# A nanobody against an archaeal ArnR1-like domain

The target was an ArnR1-like winged helix-turn-helix domain-containing protein from Archaea.

Target sequence: MSGRRTPYEIYWEILVFCKTPRSFTGIINRCDLNSKTGQEYLEFLVTRGYLLKVLAGEKTTYAATERAPEYIALFSRLYQNLFETVPGFRL

Starting nanobody, numbered sequentially along the chain: EVQLVESGGGLVRAGGSLRLSCAASLRSGDDEIYSYGWFRQDPGKEREFVAAIILAVDLTSYPDSVKGRFTISKDNARNAVYLQMNNLKPEDTAVYYCAVSRRLLLRRGNFDYWGQGTQVTVSS

A model of the two together, with the target as the first chain:
């Protein structure tokens, strides 16, 4: 099971990365996602109001909304309480 | 590519303090540092985790062996981190390594780049 992330870790990673605007390709490369899975996660986060999708002609970027900081903080605290480490850091 | 330079090691008596520094040099455009870690190693032993920080959210982690005595902090303007080591014990004697990760999730504690290390010696 090593290297397998939960969806909640993936949401956290995307939202932290998108604190500045990022392209689709940038997100899937940095967050280690394939195109299909990446699109599903991004569409979900946009639908739930955590990301804003901006279309400027042929360019699409995603940026975390004002709603994202609460998710980031709550998940980080829960994770640290459960595992006594930062999200994703498992020895 | 990221180059890491540790400094601040040396000889100190038990109960003393040291502050280690780790400065990072980035190649433009393809390197973004998300996390720093400090590790230490005695000769003939496996490398031991000492501290980590995730820069974007200021989250830190420490093992019980150093919790309350060691503090990792960051200086984003200088691409540097520090390890403040207080109440040093002879058991803290080791070579200390700075490490960085280009991934937000530090799966299996893997870090991408490592420094050459700085010696810390704690005498009785």
């Amino acid at each position: 099971m090593s290297g397998r992330r939960t969806p909640y870790e993936i949401y956290w990673e995307i939202l932290v990365f998108c604190k500045t605007p990022r392209s689709f390709t940038g997100i899937i490369n940095r967050c280690d996602l394939n195109s299909k899975t990446g699109q599903e996660y991004l569409e979900f986060l946009v639908t739930r109001g955590y990301l804003l999708k901006v279309l400027a002609g042929e360019k699409t970027t995603y940026a975390a909304t004002e709603r994202a900081p609460e998710y980031i903080a709550l998940f980080s605290r829960l994770y640290q309480n459960l595992f006594e480490t930062v999200p994703g850091f498992r020895l | 590519e990221v180059q890491l330079v540790e400094s601040g090691g040396g000889l100190v008596r038990a109960g003393g303090s040291l502050r280690l520094s780790c400065a990072a040099s980035l190649r433009s455009g393809d390197d973004e540092i998300y996390s720093y870690g400090w590790f230490r190693q005695d000769p003939g032993k496996e490398r031991e985790f000492v501290a980590a920080i995730i820069l974007a959210v200021d989250l830190t982690s420490y093992p019980d062996s150093v919790k309350g005595r060691f503090t990792i902090s960051k200086d984003n303007a200088r691409n540097a981190v520090y390890l403040q080591m207080n109440n040093l014990k002879p058991e803290d004697t080791a070579v200390y390594y700075c490490a960085v990760s280009r991934r937000l999730l530090l799966r299996r504690g893997n870090f991408d780049y490592w420094g050459q290390g700085t010696q810390v010696t704690v005498s009785s």

Every structure and outcome here was a computed prediction, and none was measured in a laboratory.

## The CDR loops and the target's helices

The first trial changed the binder's Glu32 to Trp, Ile54 to Leu, Leu105 to Lys and Phe111 to Met: a probable impairment of binding. No reliable complex emerged, so the starting design remained the running best. Removing Glu32's salt bridge to target Arg22, or placing lysine near target Arg5, may have contributed.

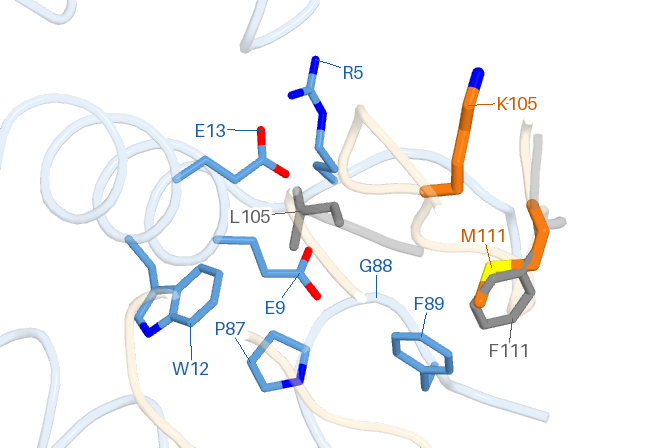
Leu105 to Lys and Phe111 to Met near target Arg5, Trp12 and Phe89, with old side chains gray, new ones orange and target residues blue. Only one of the repeated predictions is pictured each time, with dashes for its possible hydrogen bonds; the discussion ignores those that don't recur across predictions.

Following Thr60 to Ser, Arg102 to Lys, Leu104 to Tyr and Arg107 to Tyr, predicted affinity turned out lower, and the binder's placement was uncertain. Leu104 had rested against target Glu13, Val16 and Phe17, where tyrosine may have been too bulky. Tyrosine also could not reproduce Arg107's salt bridge to target Asp32.

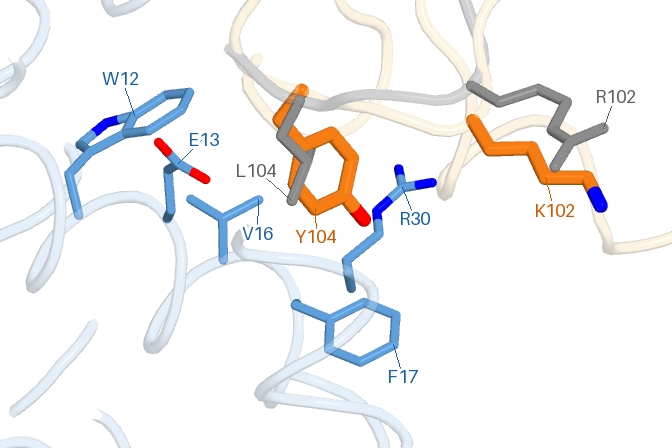
Leu104 to Tyr and Arg102 to Lys near target Val16, Phe17 and Arg30.

The binder carrying Leu59 to Val, Thr60 to Leu and Leu104 to His underperformed the running best in predicted binding. It found no dependable orientation. Polar histidine perhaps suited target Val16 and Phe17 less well than leucine had.

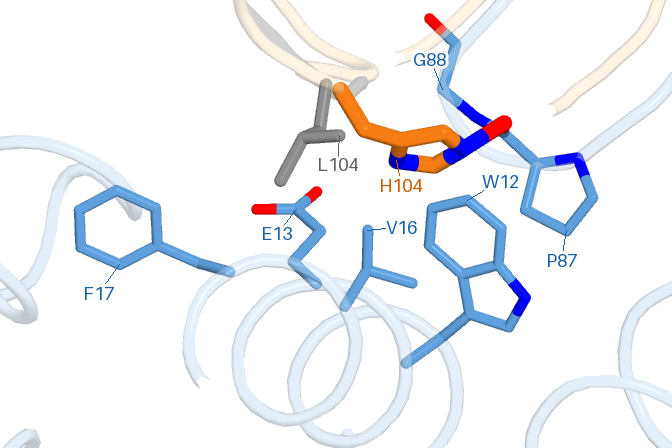
Leu104 to His near target Glu13, Val16 and Phe17.

Once Ile54 to Val, Arg102 to Ser and Leu104 to Ile were introduced, the binder was expected to bind more loosely, again without a trustworthy pose. Even these mild aliphatic substitutions could have disturbed packing on target Trp12 and Val16, though serine's share was unknown.

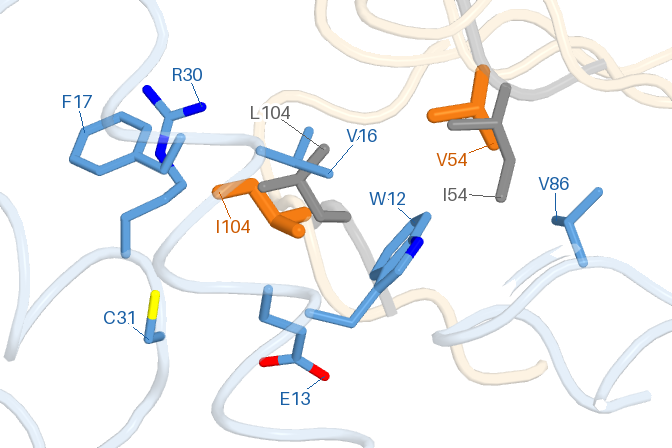
Leu104 to Ile and Ile54 to Val near target Trp12, Val16 and Val86.

## The target's C-terminal loop and neighbouring helices

The next trial combined Ile33 to Tyr, Ser61 to Trp and Arg103 to Tyr: a probable improvement, and the new running best. Ser61 had touched only target Thr85. In a shifted pose, tryptophan's broad ring spread over target Tyr79, Gln80, Glu84, Thr85 and Pro87, and the residue hydrogen-bonded to the backbone of target Phe83. Tyr33 gained packing on target Phe17, while Tyr103 lost arginine's hydrogen bonds. The added aromatic packing plausibly outweighed that loss.

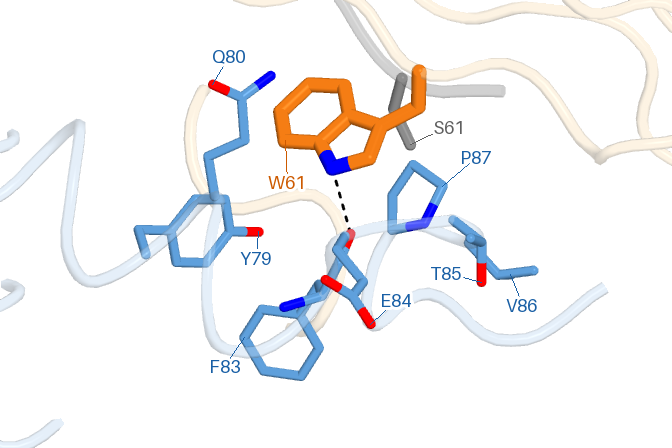
Ser61 to Trp near target Tyr79, Gln80, Thr85 and Pro87.

Predicted affinity following Asp30 to Gly, Leu105 to Glu, Leu106 to Trp and Arg107 to Lys was far lower, with no convincing complex. Leu105 had lain against target Glu9, Trp12 and Glu13, where another carboxylate would likely be repelled. Glycine also removed the acid that had paired with target Arg22.

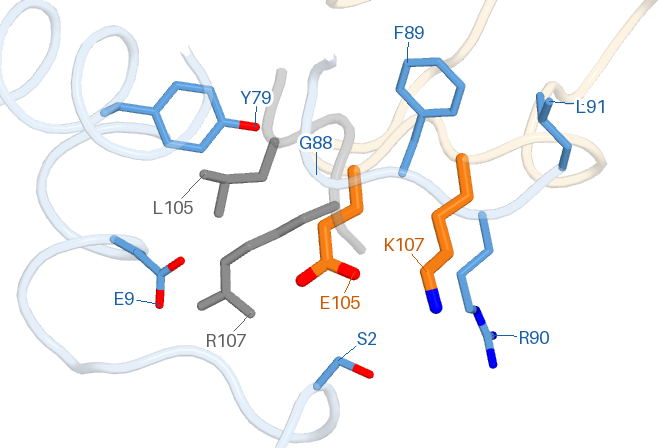
Leu105 to Glu and Arg107 to Lys, laid onto the earlier pose, near target Glu9 and Tyr79.

A variant bearing Ala56 to Trp, Leu104 to Val and Leu105 to His fell short of the running best in modelled binding. The pose moved, and Trp56 reached target Val16 and Phe17 but lost alanine's backbone bond to target Lys19. His105 hydrogen-bonded to target Arg5 and Glu13, yet both it and Val104 left target Trp12. The new polar contacts apparently did not repay the leucines' packing.

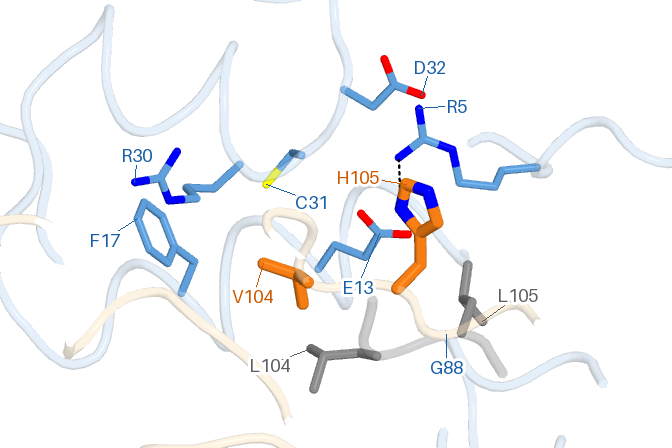
Leu105 to His and Leu104 to Val near target Arg5, Glu13 and Phe17.

With Val57 to Asp, Trp61 to Met and Leu106 to Glu in place, the binder was predicted to bind far more loosely and could not be placed reliably. Val57 had covered target Trp12 and Val16, and Leu106 target Pro87 and Phe89. Burying acids against such nonpolar surfaces would probably be costly.

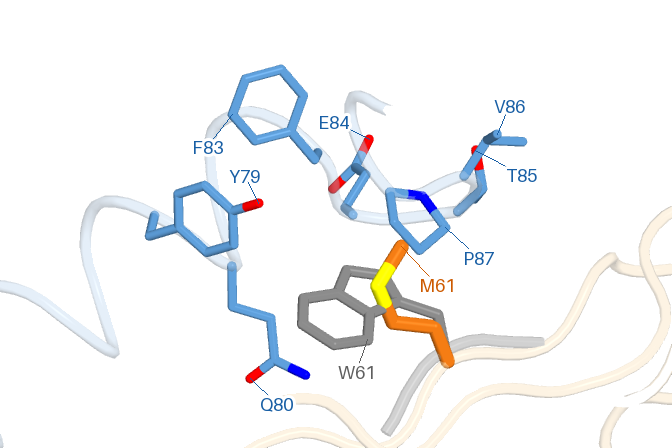
Trp61 to Met, laid onto the earlier pose, near target Tyr79, Gln80 and Pro87.

## CDR2 and CDR3 around target Trp12 and Gln80

Leu59 to Val, Arg102 to Leu, Leu105 to Ile and Asn110 to Arg came together: a probable gain in binding, carried forward as the running best. Ile105 kept leucine's packing on target Trp12, traded target Tyr79 for Pro87 and added a backbone hydrogen bond to target Glu13. Leu102 made a backbone bond to target Arg30, which arginine had only grazed, perhaps because like charges no longer met. Val59 and Arg110 lost contacts with target Ser76 and Arg90, respectively.

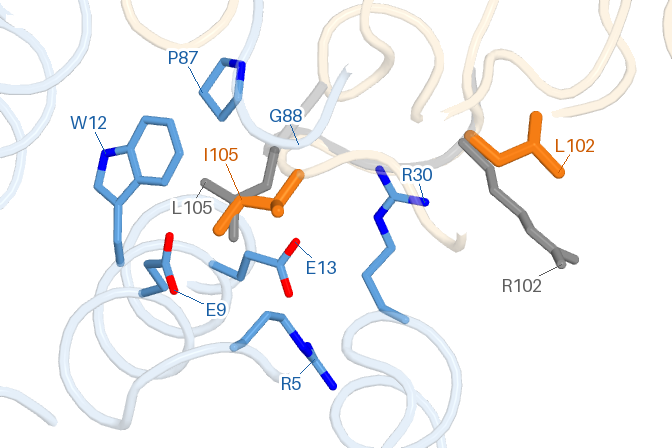
Leu105 to Ile and Arg102 to Leu near target Trp12, Glu13, Arg30 and Pro87.

After Leu55 to Pro, Val59 to Leu, Trp61 to Ser and Tyr103 to Arg, computed affinity turned out much lower. The binder shifted, and Ser61 merely brushed target Phe83 and Glu84 where tryptophan had covered a wide patch. A salt bridge from Arg103 to target Asp32 and Leu59's renewed contact with target Ser76 apparently could not compensate.

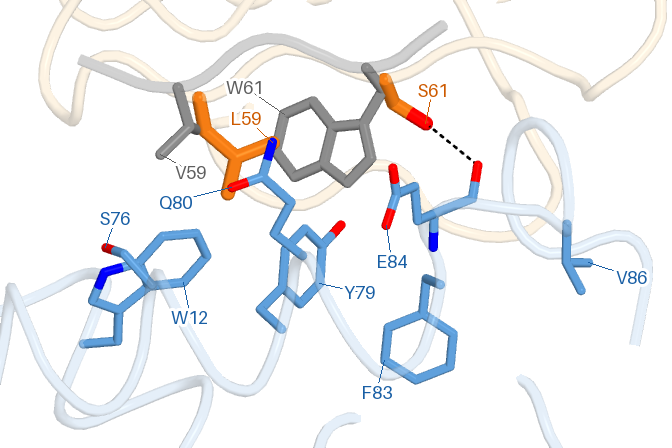
Trp61 to Ser and Val59 to Leu near target Ser76, Gln80 and Glu84.

The binder with Tyr33 to Asn, Ala56 to Ile and Trp61 to Asn lagged far behind the running best in predicted binding. Its orientation was unresolved. Small, polar asparagines presumably could not replace Tyr33's ring on target Val16 and Phe17, or Trp61's on the C-terminal loop.

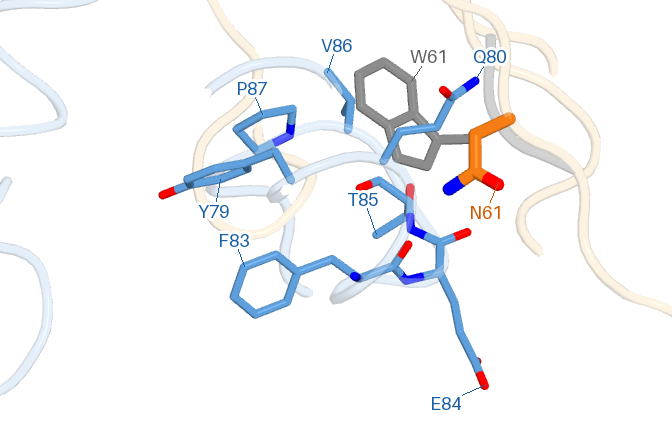
Trp61 to Asn, laid onto the earlier pose, near target Gln80, Thr85 and Pro87.

Once Tyr33 to Arg, Tyr34 to Ile, Val59 to Ile and Ile105 to Ala were made, the binder was expected to hold the target much more loosely. Ala105 contacted target Tyr79 but gave up all of isoleucine's partners, including target Trp12. Arg33 left target Val16 and brought positive charge close to target Arg22. Either change could have hurt, whereas contacts at 34 and 59 were unchanged.

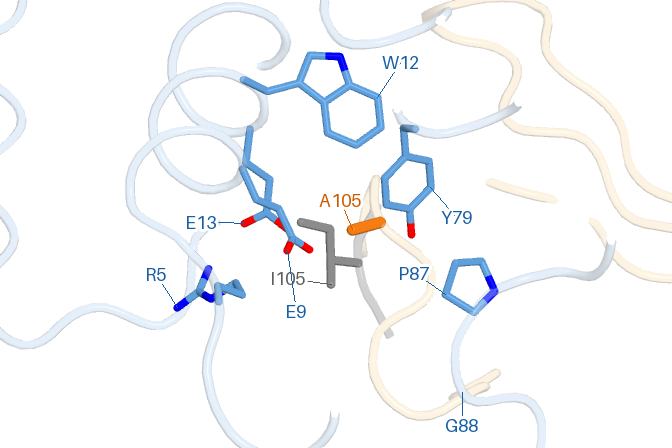
Ile105 to Ala near target Trp12, Glu13 and Tyr79.

Another trial joined Val57 to Met, Leu102 to Phe and Gly109 to Asp: probably a large impairment, with no credible pose. Methionine may have crowded valine's site among target Trp12, Val16 and Ser76. Gly109 had bonded backbone to backbone with target Arg90, an approach that a side chain might obstruct.

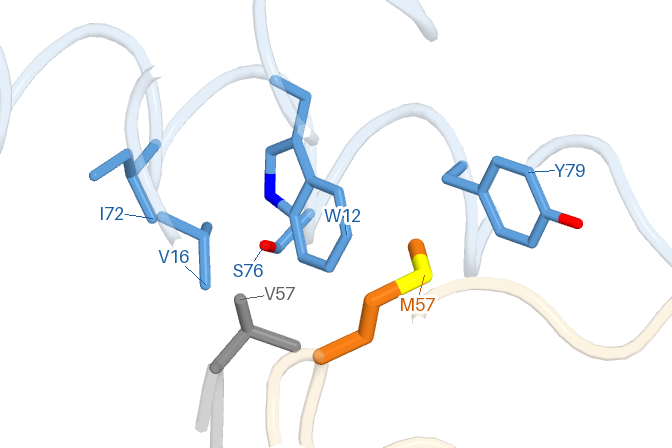
Val57 to Met near target Trp12, Val16 and Ser76.

Predicted affinity following Trp61 to Ser, Leu102 to Arg and Tyr103 to Arg was far lower. In an altered pose, Ser61 kept only target Glu84, and Arg102 lost the backbone bond to target Arg30. Arg103 paired with target Asp32 but also approached target Arg5, whose like charge may have offset the benefit.

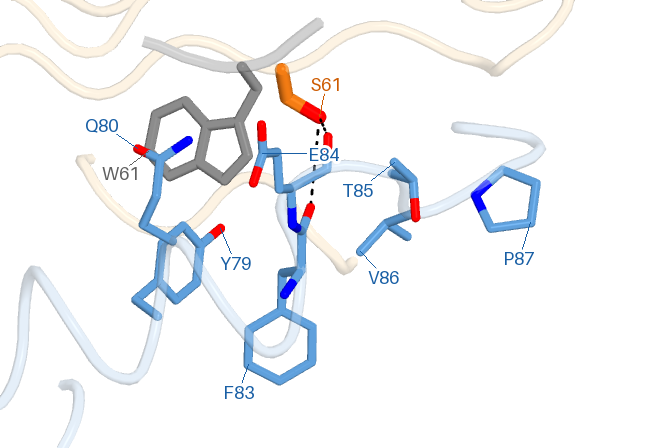
Trp61 to Ser near target Gln80, Glu84 and Pro87.

## Packing and backbone contacts along the loops

Carrying Leu104 to Ile, Leu106 to Ile and Gly109 to Leu, the binder greatly underperformed the running best in computed binding. No clear binding mode was found. Leu104 had fitted against target Trp12 and Val16, and Leu106 against target Val86 and Phe89 while backbone-bonded to target Pro87. Isoleucine's branching nearer the backbone, or the loss of glycine, may have spoiled that fit.

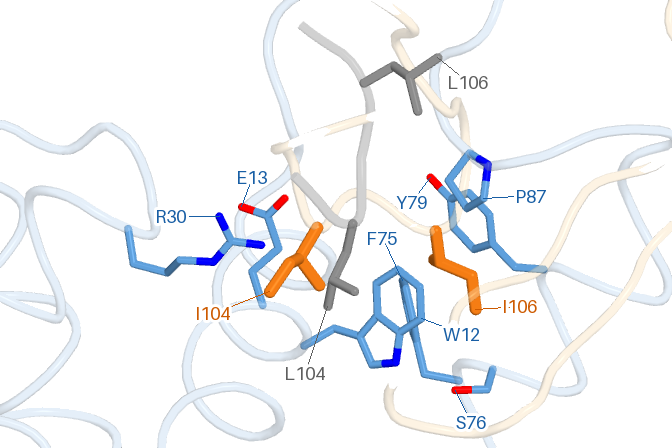
Leu106 to Ile and Leu104 to Ile, laid onto the earlier pose, near target Trp12, Tyr79 and Pro87.

With Val59 to Leu, Trp61 to Ser and Tyr103 to Arg installed, the binder was predicted to bind far more weakly, and its position was doubtful. Trp61's lost packing on the target loop seemed the likeliest cause. However, Ser61 and Arg103 had always been reintroduced together, so their effects could not be separated.

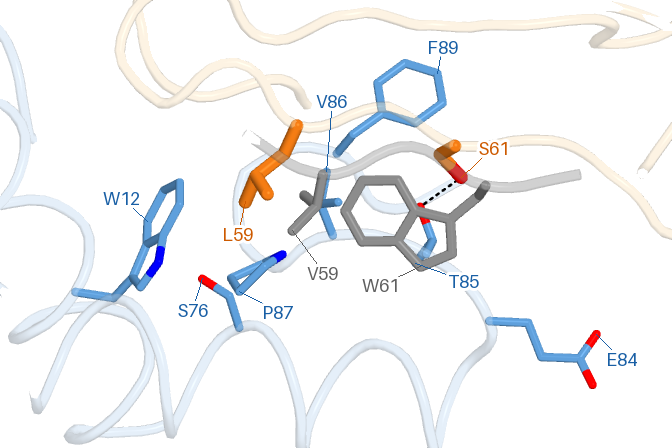
Trp61 to Ser and Val59 to Leu near target Ser76, Thr85 and Pro87.

Tyr34 to Thr, Thr60 to Pro and Leu102 to Gln formed the next trial: probably a severe loss of binding, without a reliable complex. Thr60 had hydrogen-bonded to target Gln80 through its backbone. Proline lacks an amide hydrogen and constrains the chain, so it may have broken that bond.

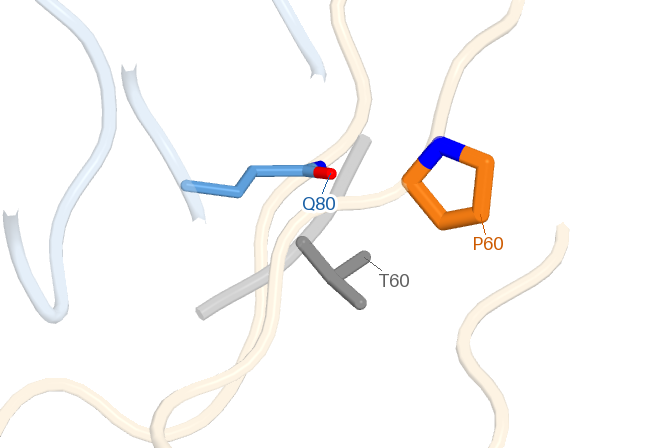
Thr60 to Pro near target Gln80.

Following Tyr36 to Met, Leu55 to Val and Thr60 to Ile, predicted affinity turned out higher, and this variant became the running best. Ile60 kept the backbone bond to target Gln80, while positions 36 and 55 had no lasting target contact before or after. These contacts did not explain the gain. It may have been indirect, since Tyr33 and Trp61 added hydrogen bonds to the backbone of target Glu13 and Gln80, respectively.

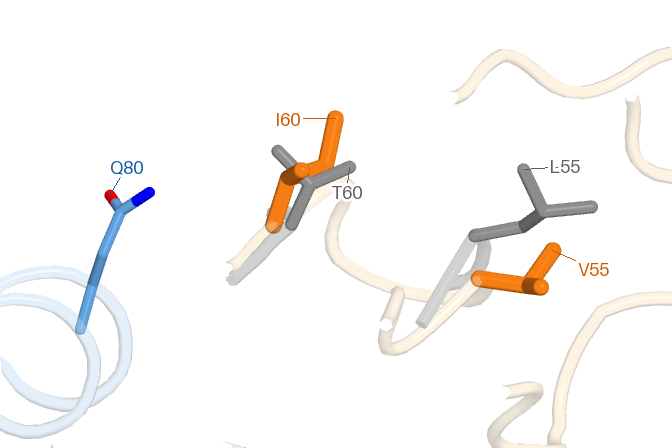
Thr60 to Ile and Leu55 to Val near target Gln80.

## The whole interface

That variant was the best overall, with a confidently modelled interface and far better predicted binding than the starting nanobody.

Final sequence: EVQLVESGGGLVRAGGSLRLSCAASLRSGDDEYYSMGWFRQDPGKEREFVAAIIVAVDVIWYPDSVKGRFTISKDNARNAVYLQMNNLKPEDTAVYYCAVSLYLILRRGRFDYWGQGTQVTVSS

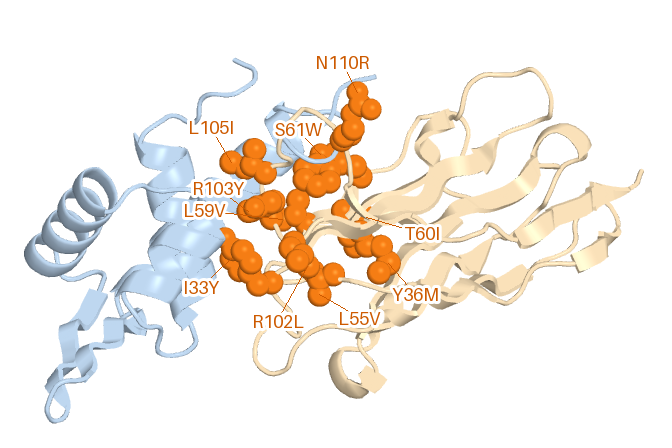
The final complex, with the target pale blue, the binder pale orange and side chains that differ from the start as orange spheres.

Substitutions always came in groups, so preferences at single positions remained inferences. The predictions favored aromatic rings at two binder positions: Trp61 across target Gln80 and Glu84 to Pro87, and Tyr33 against target Val16, Phe17 and Arg30. They favored closely fitted aliphatic side chains around target Trp12 and Val16, namely Ile54, Val57, Leu104 and leucine or isoleucine at 105, along with Leu106 on target Val86 and Phe89.

The favored design also kept backbone hydrogen bonds from Ala56, Ile60, Leu102 and Gly109 to target Lys19, Gln80, Arg30 and Arg90, respectively, and salt bridges from Arg107 to target Glu13 and Asp32. The predictions argued against charge at binder positions 57, 105 and 106, smaller residues at 61, alanine at 105, proline at 60, and replacing Leu104 or Gly109.